The target was a cupin domain-containing protein from Actinomycetes, and the sequence used here may represent just one domain of it. The binding site was a patch of strands and their neighboring loops, which an 84-residue minibinder met mainly with its second helix.

Target sequence: MHHRPIVLHQDDIAPESWDDPVRGTLSFRTLLGGAATPTGQFTAGVADLPPGGWLGAHAHDQAEVYFVLEGELLLRLDDTDHRLRAGSTVFLPGGATHGVTNTGDAVARVFYVLAAGSFEEVGYRFGT

Starting binder: QKYESVADQILATIELLQGAENPFRILGLVYRLRADVKKALKDPDVDKDKLKKAKKAVKVLKKQYPDNAELLQEIIDLLEEAIN

Here is the predicted structure of the unmutated complex.
Amino acid sequence: MHHRPIVLHQDDIAPESWDDPVRGTLSFRTLLGGAATPTGQFTAGVADLPPGGWLGAHAHDQAEVYFVLEGELLLRLDDTDHRLRAGSTVFLPGGATHGVTNTGDAVARVFYVLAAGSFEEVGYRFGT
Amino acid sequence: QKYESVADQILATIELLQGAENPFRILGLVYRLRADVKKALKDPDVDKDKLKKAKKAVKVLKKQYPDNAELLQEIIDLLEEAIN
Repeated sequence: MHHRPIVLHQDDIAPESWDDPVRGTLSFRTLLGGAATPTGQFTAGVADLPPGGWLGAHAHDQAEVYFVLEGELLLRLDDTDHRLRAGSTVFLPGGATHGVTNTGDAVARVFYVLAAGSFEEVGYRFGT
Repeated sequence: QKYESVADQILATIELLQGAENPFRILGLVYRLRADVKKALKDPDVDKDKLKKAKKAVKVLKKQYPDNAELLQEIIDLLEEAIN
């Protein structure tokens, strides 16, 4: 199946939020790989973590890339902590357990890419 | 509403910490608490009696969460500064 090129601005996509004791406290926009933006190849978006925001420890089969746009984050990748700042780049192999916490006083922002054709097919396994 | 003031936000975050079990949630709440206490330093109208209550509670949390003790001590120090 051939997919068409997509050009958009993040303001064209409404944010979603998680705010619960298992998944975390953050908002995100699925920019590519959502229903209106099919790619068939990868899913990409931007996550915003408020001060003290977090994404709980989780795994999924798809590999992932993080690029930090702004702010300060602590990434726990498997059992190792990594301090991230603007420009930090992370490769998360499929199945790796990871979670992040905003350790700064301002909003932290992360661009992420999942090796998944759509957001719906990503099986997030929290608590692993 | 009872969560509109910075001091009320601080006390509410402490209450959530007292019941938290997920280590990532605990760490997130501790950093949220630090951010809120830093706001209290900038608030000339902050309720100092509530900050004293918060400081007492954070000293207990420091003993409860030894992995976060250094960060919780920083928060205690910031609360003391905000009270003065």

At the start, binder residues N22, F24 and R25 gathered around the target's W54, a strand residue near the loop carrying P21. Farther along the helix, the binder's L27 and Y31 rested on target T101 and T103, while its R34 and K38 formed salt bridges with target D105.

Each step made one edit to the parent sequence, meaning the best binder up to that point. All structures and effects came from computational prediction, and none was confirmed by experiment.

## Step 1: R25H

The binder's R25, early in helix 2, lay against target P21 and W54. With histidine in its place, predicted affinity was essentially unchanged, and arginine stayed. H25 touched both residues and hydrogen-bonded to the backbone of P21, but the binder's N22 lost its own bond there. Gains and losses across the interface may have cancelled out.

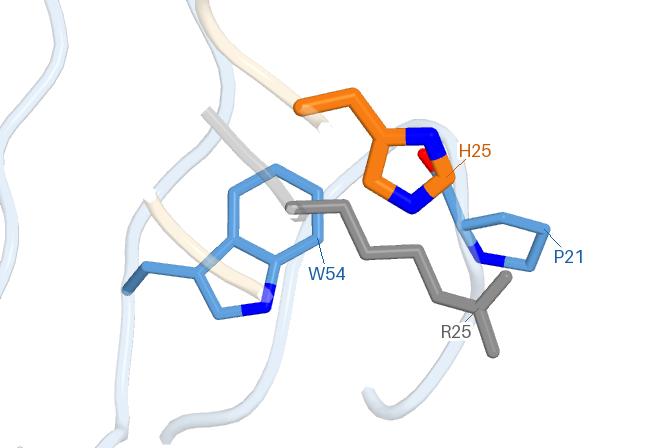
R25H, with the old side chain in gray, the new one in orange, and target P21 and W54 in blue. Here and below, any dashes link polar atoms that lie close in one sampled model; the text goes by what most predictions agree on, which may be fewer bonds.

## Step 2: Y31F

This edit removed the hydroxyl from the binder's Y31, which leaned on target T103 from helix 2. The variant was predicted to bind about as well, so the parent sequence kept tyrosine. F31 still met T103, suggesting that the hydroxyl contributed little.

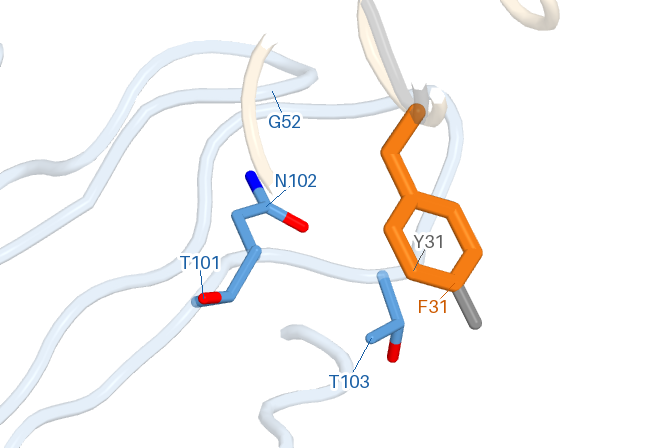
Y31F beside target G52, T101, N102 and T103.

## Step 3: L27I

The binder's L27, a helix 2 contact for target T101, became its isomer isoleucine. The edit was predicted to weaken binding and was dropped. I27 kept T101 and also reached target L74, so the contacts do not explain the loss. Isoleucine branches close to the backbone and may have suited the helix less well.

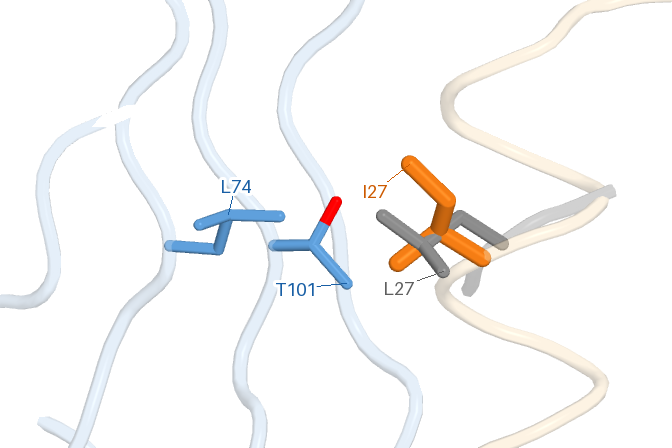
L27I with target L74 and T101.

## Step 4: G28Y

Tyrosine replaced the binder's G28, a helix 2 residue that only grazed target G52, W54 and T101. Predicted affinity decreased sharply, and glycine stayed. The variant could not be placed on the target with any confidence. The helix probably passed too close to the target here to leave room for a large ring.

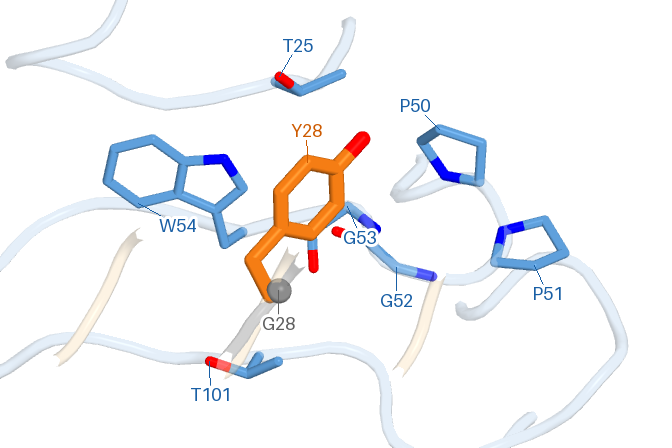
The G28Y variant laid onto the parent sequence's pose, with nearby target residues including G52, W54 and T101.

## Step 5: R25F

The binder's R25, lying on target P21 and W54, was changed to phenylalanine. This variant was predicted to bind worse and was set aside. F25 touched the same pair, but binder N22 lost contact with W54. A rigid ring may have crowded that corner, even though proline and tryptophan are often good partners for aromatics.

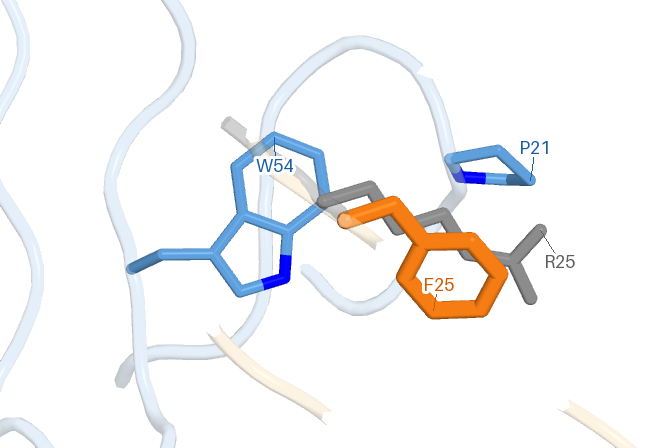
R25F against target P21 and W54.

## Step 6: R25Q

Glutamine was next to replace the binder's R25 over target P21 and W54. The edit was predicted to strengthen binding, and it entered the parent sequence. Q25 touched only W54 in this structure, so no added contact accounts for the gain. A shorter, uncharged side chain that was still flexible and polar may have settled more easily beside the tryptophan.

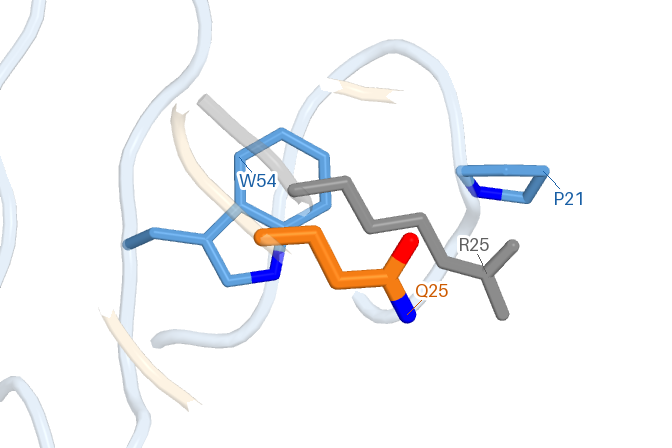
R25Q alongside target P21 and W54.

## Step 7: Q25V

The binder's new Q25, resting on target W54, was changed to valine. This was predicted to destabilize the complex severely, and glutamine was retained. V25 touched target P21 instead, and the binder shifted: its N22 left W54, its L27 left target T101, and its R32 formed a salt bridge with target D19. Short, branched valine apparently could not support the original arrangement.

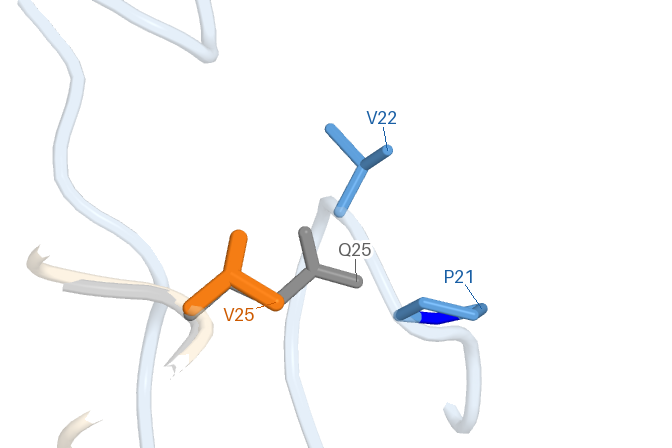
Q25V near target P21 and V22, with the old binder laid onto the new pose.

## Step 8: N22L

The binder's N22, in the loop before helix 2, hydrogen-bonded to the backbone of target P21 and touched target W54. Leucine there was predicted to weaken binding greatly and was not kept. L22 merely brushed target R76 in a rearranged pose, where binder L29 met W54. Leucine's side chain cannot hydrogen-bond, so the edit probably removed an anchor.

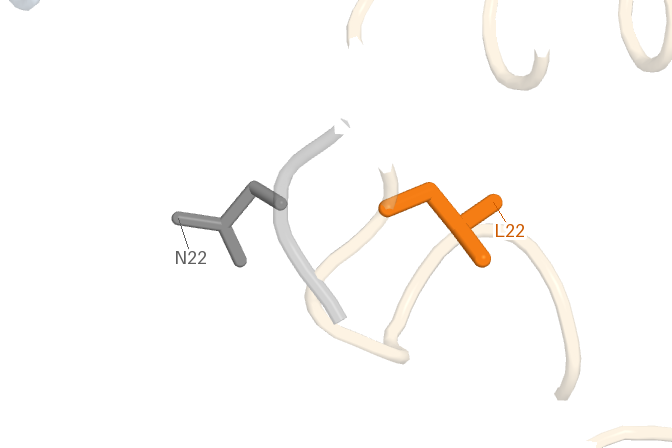
N22L with the old binder laid onto the new pose and no target residue close enough to draw.

## Step 9: A35H

Farther along helix 2, the binder's small A35 touched target D105. Changing it to histidine increased predicted affinity, and A35H joined R25Q in the parent sequence. H35 kept the contact with D105, added a hydrogen bond to it and reached target P51. The ring likely filled spare room while giving the carboxylate a polar partner.

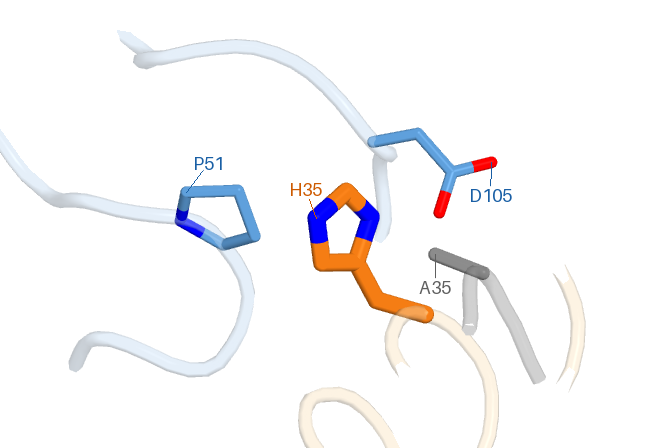
A35H with target P51 and D105.

## Step 10: Q25W

In the updated parent sequence, Q25 touched both P21 and W54 of the target. A tryptophan variant was predicted to bind worse, so glutamine remained. W25 held both contacts, but binder F24 came away from target G56. The bulky ring may have nudged its neighbor out of place.

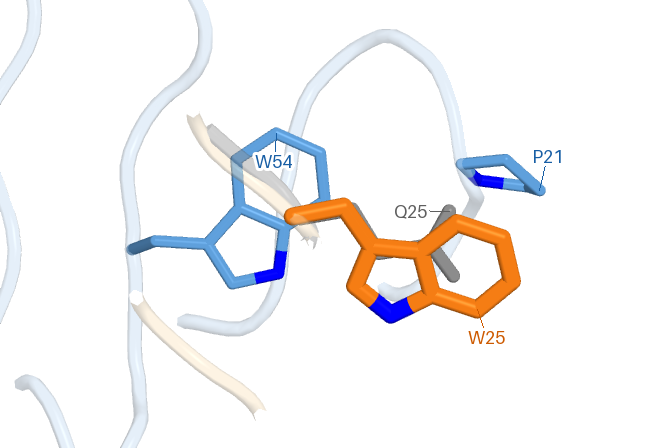
Q25W next to target P21 and W54.

## Step 11: Q18K

Lysine replaced the binder's Q18, a helix 1 residue with no consistent contact on the target. Predicted affinity hardly moved, and the edit was not carried forward. K18 found no lasting partner either, which probably explains why the added charge mattered so little.

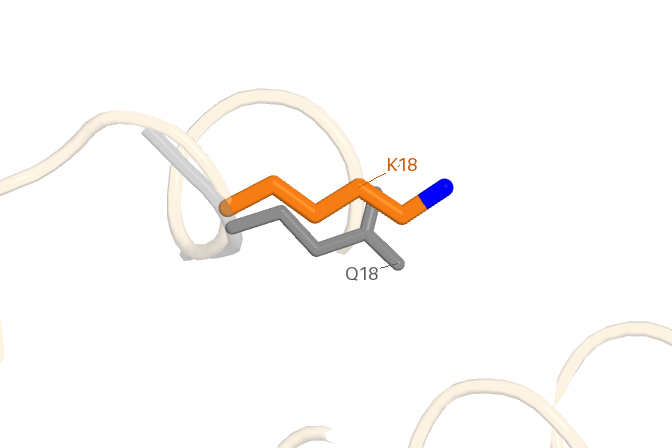
Q18K, with no target residue near enough to show.

## Step 12: N22D

Aspartate, similar in shape to asparagine but negatively charged, replaced the binder's N22 at its contacts with target W54 and the P21 backbone. The edit was predicted to destabilize the complex and was discarded. D22 only skimmed those residues, and the hydrogen bond was gone. A backbone carbonyl needs a donor, so the likely cause was the loss of asparagine's amide NH2, which leucine also lacked.

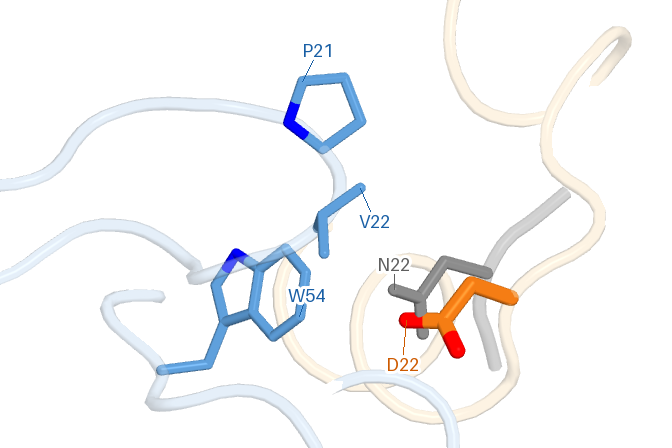
N22D near target P21, V22 and W54.

## Step 13: Q25Y

The binder's Q25, still against target P21 and W54, became tyrosine. Predicted affinity decreased steeply, leaving the parent sequence as it was. Y25 kept both partners, but binder N22 lost W54 and binder F24 lost target G56. As with the other large aromatics, the cost seemed to fall on neighbors, though the contacts do not fully explain its size.

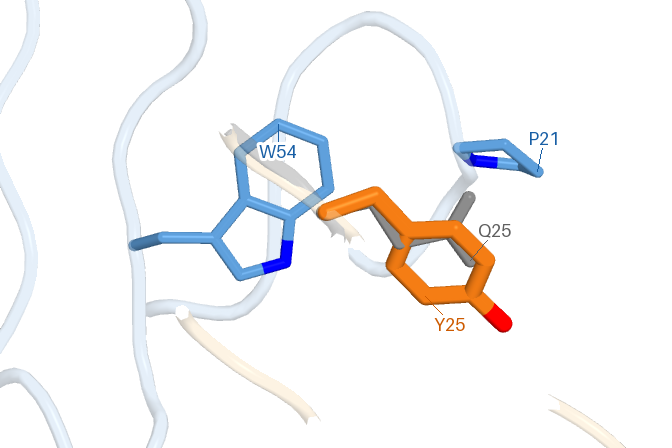
Q25Y beside target P21 and W54.

## Step 14: F24Q

The binder's F24, near the beginning of helix 2, spread across target W54, G56, A57, R76 and G99. Replacing it with glutamine was predicted to stabilize the complex, and the edit became part of the parent sequence. Q24 still lay on W54 and G56, and it hydrogen-bonded to the backbone of target L55, A57 and V100, although binder N22 lost its contact with W54. This patch offered backbone groups that a phenyl ring could cover but an amide could pair with, which probably outweighed the lost packing.

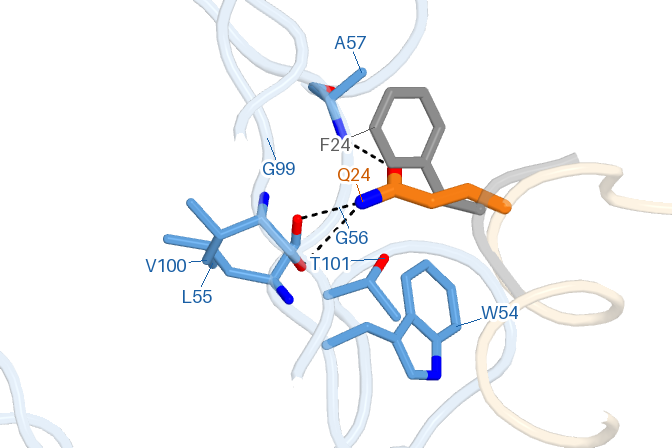
F24Q among target W54, L55, G56, A57, G99, V100 and T101.

## Step 15: R32L

Leucine replaced the binder's R32, a helix 2 residue in only glancing contact with target P51 and G52. The variant was predicted to bind worse, and arginine stayed. L32 made the same faint contacts, so they offer no explanation. This position at the edge of the interface may prefer a polar or charged side chain.

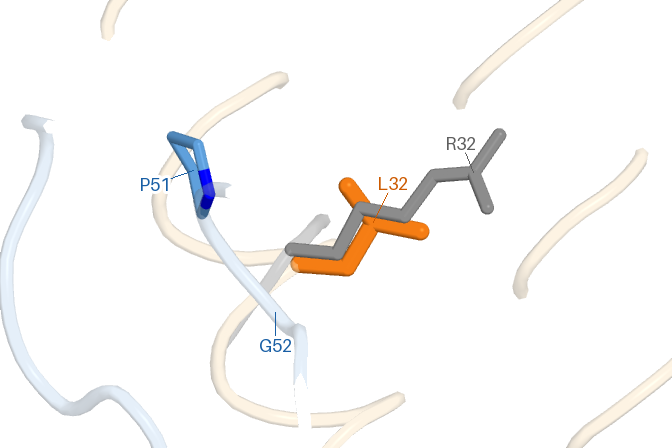
R32L near target P51 and G52.

## Step 16: E4K

This edit reversed the charge of E4, in a loop near the binder's N terminus that had no regular contact with the target. It was predicted to leave binding about the same and was not adopted. K4 also stayed out of the interface, presumably too far away for its charge to matter.

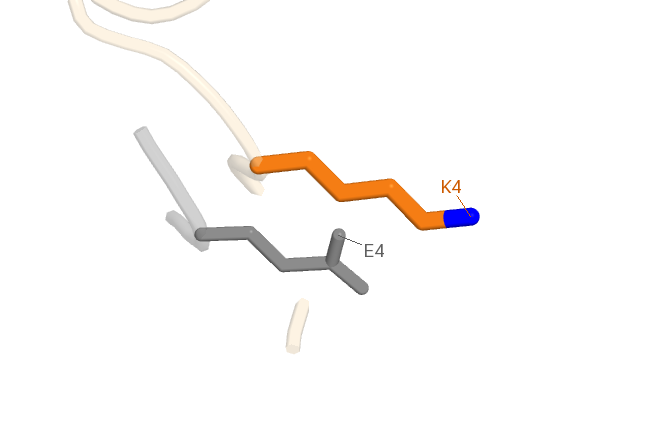
E4K, with no target residue within drawing range.

## Step 17: Y31E

The binder's Y31, resting on target T103, was changed to glutamate. The edit was predicted to weaken binding, so tyrosine was kept. E31 still reached T103, but a flexible, charged side chain probably covered that surface less well than a flat ring.

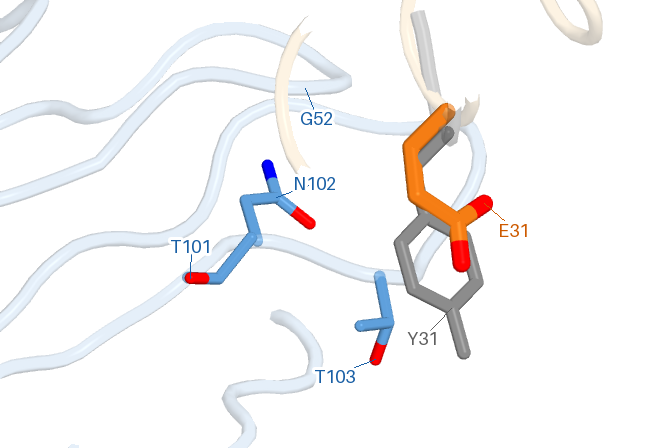
Y31E facing target G52, T101, N102 and T103.

## Step 18: Y31N

Neutral asparagine then took the place of the binder's Y31 over target T103. Predicted affinity decreased, and the parent sequence again kept tyrosine. N31 also touched T103. Since phenylalanine was tolerated while both smaller polar residues fell short, losing the ring was a likelier cause than charge alone.

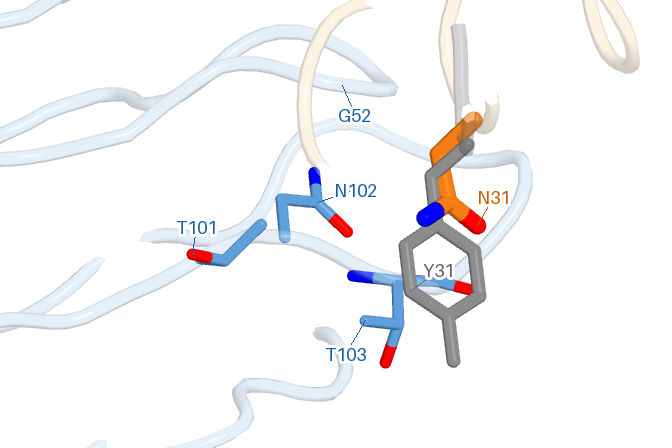
Y31N with target G52, T101, N102 and T103.

## Step 19: Q25V

Valine again replaced the binder's Q25 at target P21 and W54, this time with Q24 and H35 present in the binder. The variant was predicted to bind far worse and was rejected. V25 touched only W54, and binder N22 lost its hydrogen bond to the P21 backbone. In both backgrounds valine met just one of the two target residues and disturbed N22, suggesting a poor shape for this spot.

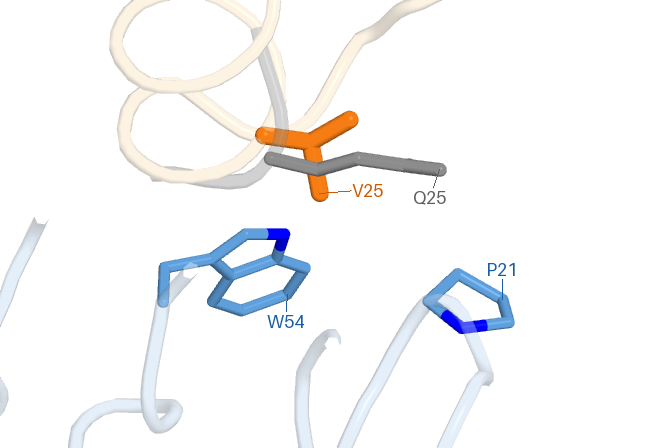
Q25V with target P21 and W54.

## The final design and what the target favors

The best design carried R25Q, A35H and F24Q. It was predicted to bind far better than the starting binder, and its interface was modelled with confidence.

Final binder: QKYESVADQILATIELLQGAENPQQILGLVYRLRHDVKKALKDPDVDKDKLKKAKKAVKVLKKQYPDNAELLQEIIDLLEEAIN

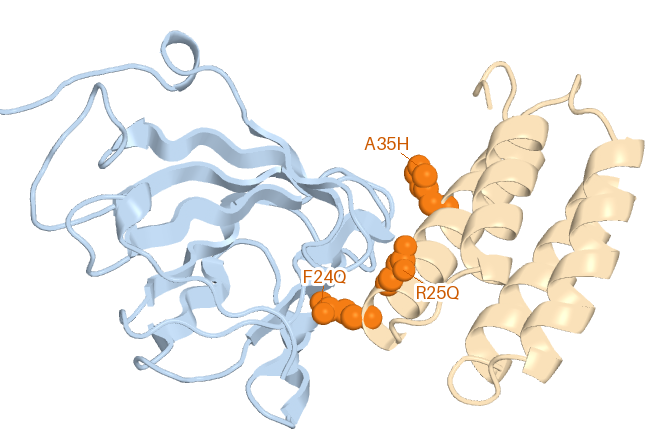
The whole final complex, with the target in pale blue, the binder in pale orange, and the side chains changed by F24Q, R25Q and A35H as orange spheres.

The predictions favored a cluster of amides at the end of the interface around target P21 and W54. Asparagine at binder position 22 bonded to the P21 backbone, glutamine at 24 paired with the backbone of target L55, A57 and V100, and glutamine at 25 lay against P21 and W54. In the middle of the binder's helix, they favored leucine at 27 against target T101, glycine over tyrosine at 28, and an aromatic ring at 31 over target T103. At the far end, they favored histidine at 35, which touched target P51 and hydrogen-bonded to target D105. Nearby, binder R34 bonded to the T103 backbone and binder K38 formed a salt bridge with D105, though neither was tested by an edit.

On the binder, the predictions argued against leucine or aspartate at 22, valine or large aromatics at 25, isoleucine at 27, bulk at 28, smaller polar residues at 31 and leucine at 32. Charge changes at 4 and 18, away from the interface, made little difference. Overall, they favored polar side chains sized to reach the target's backbone and D105 without crowding the area around its W54.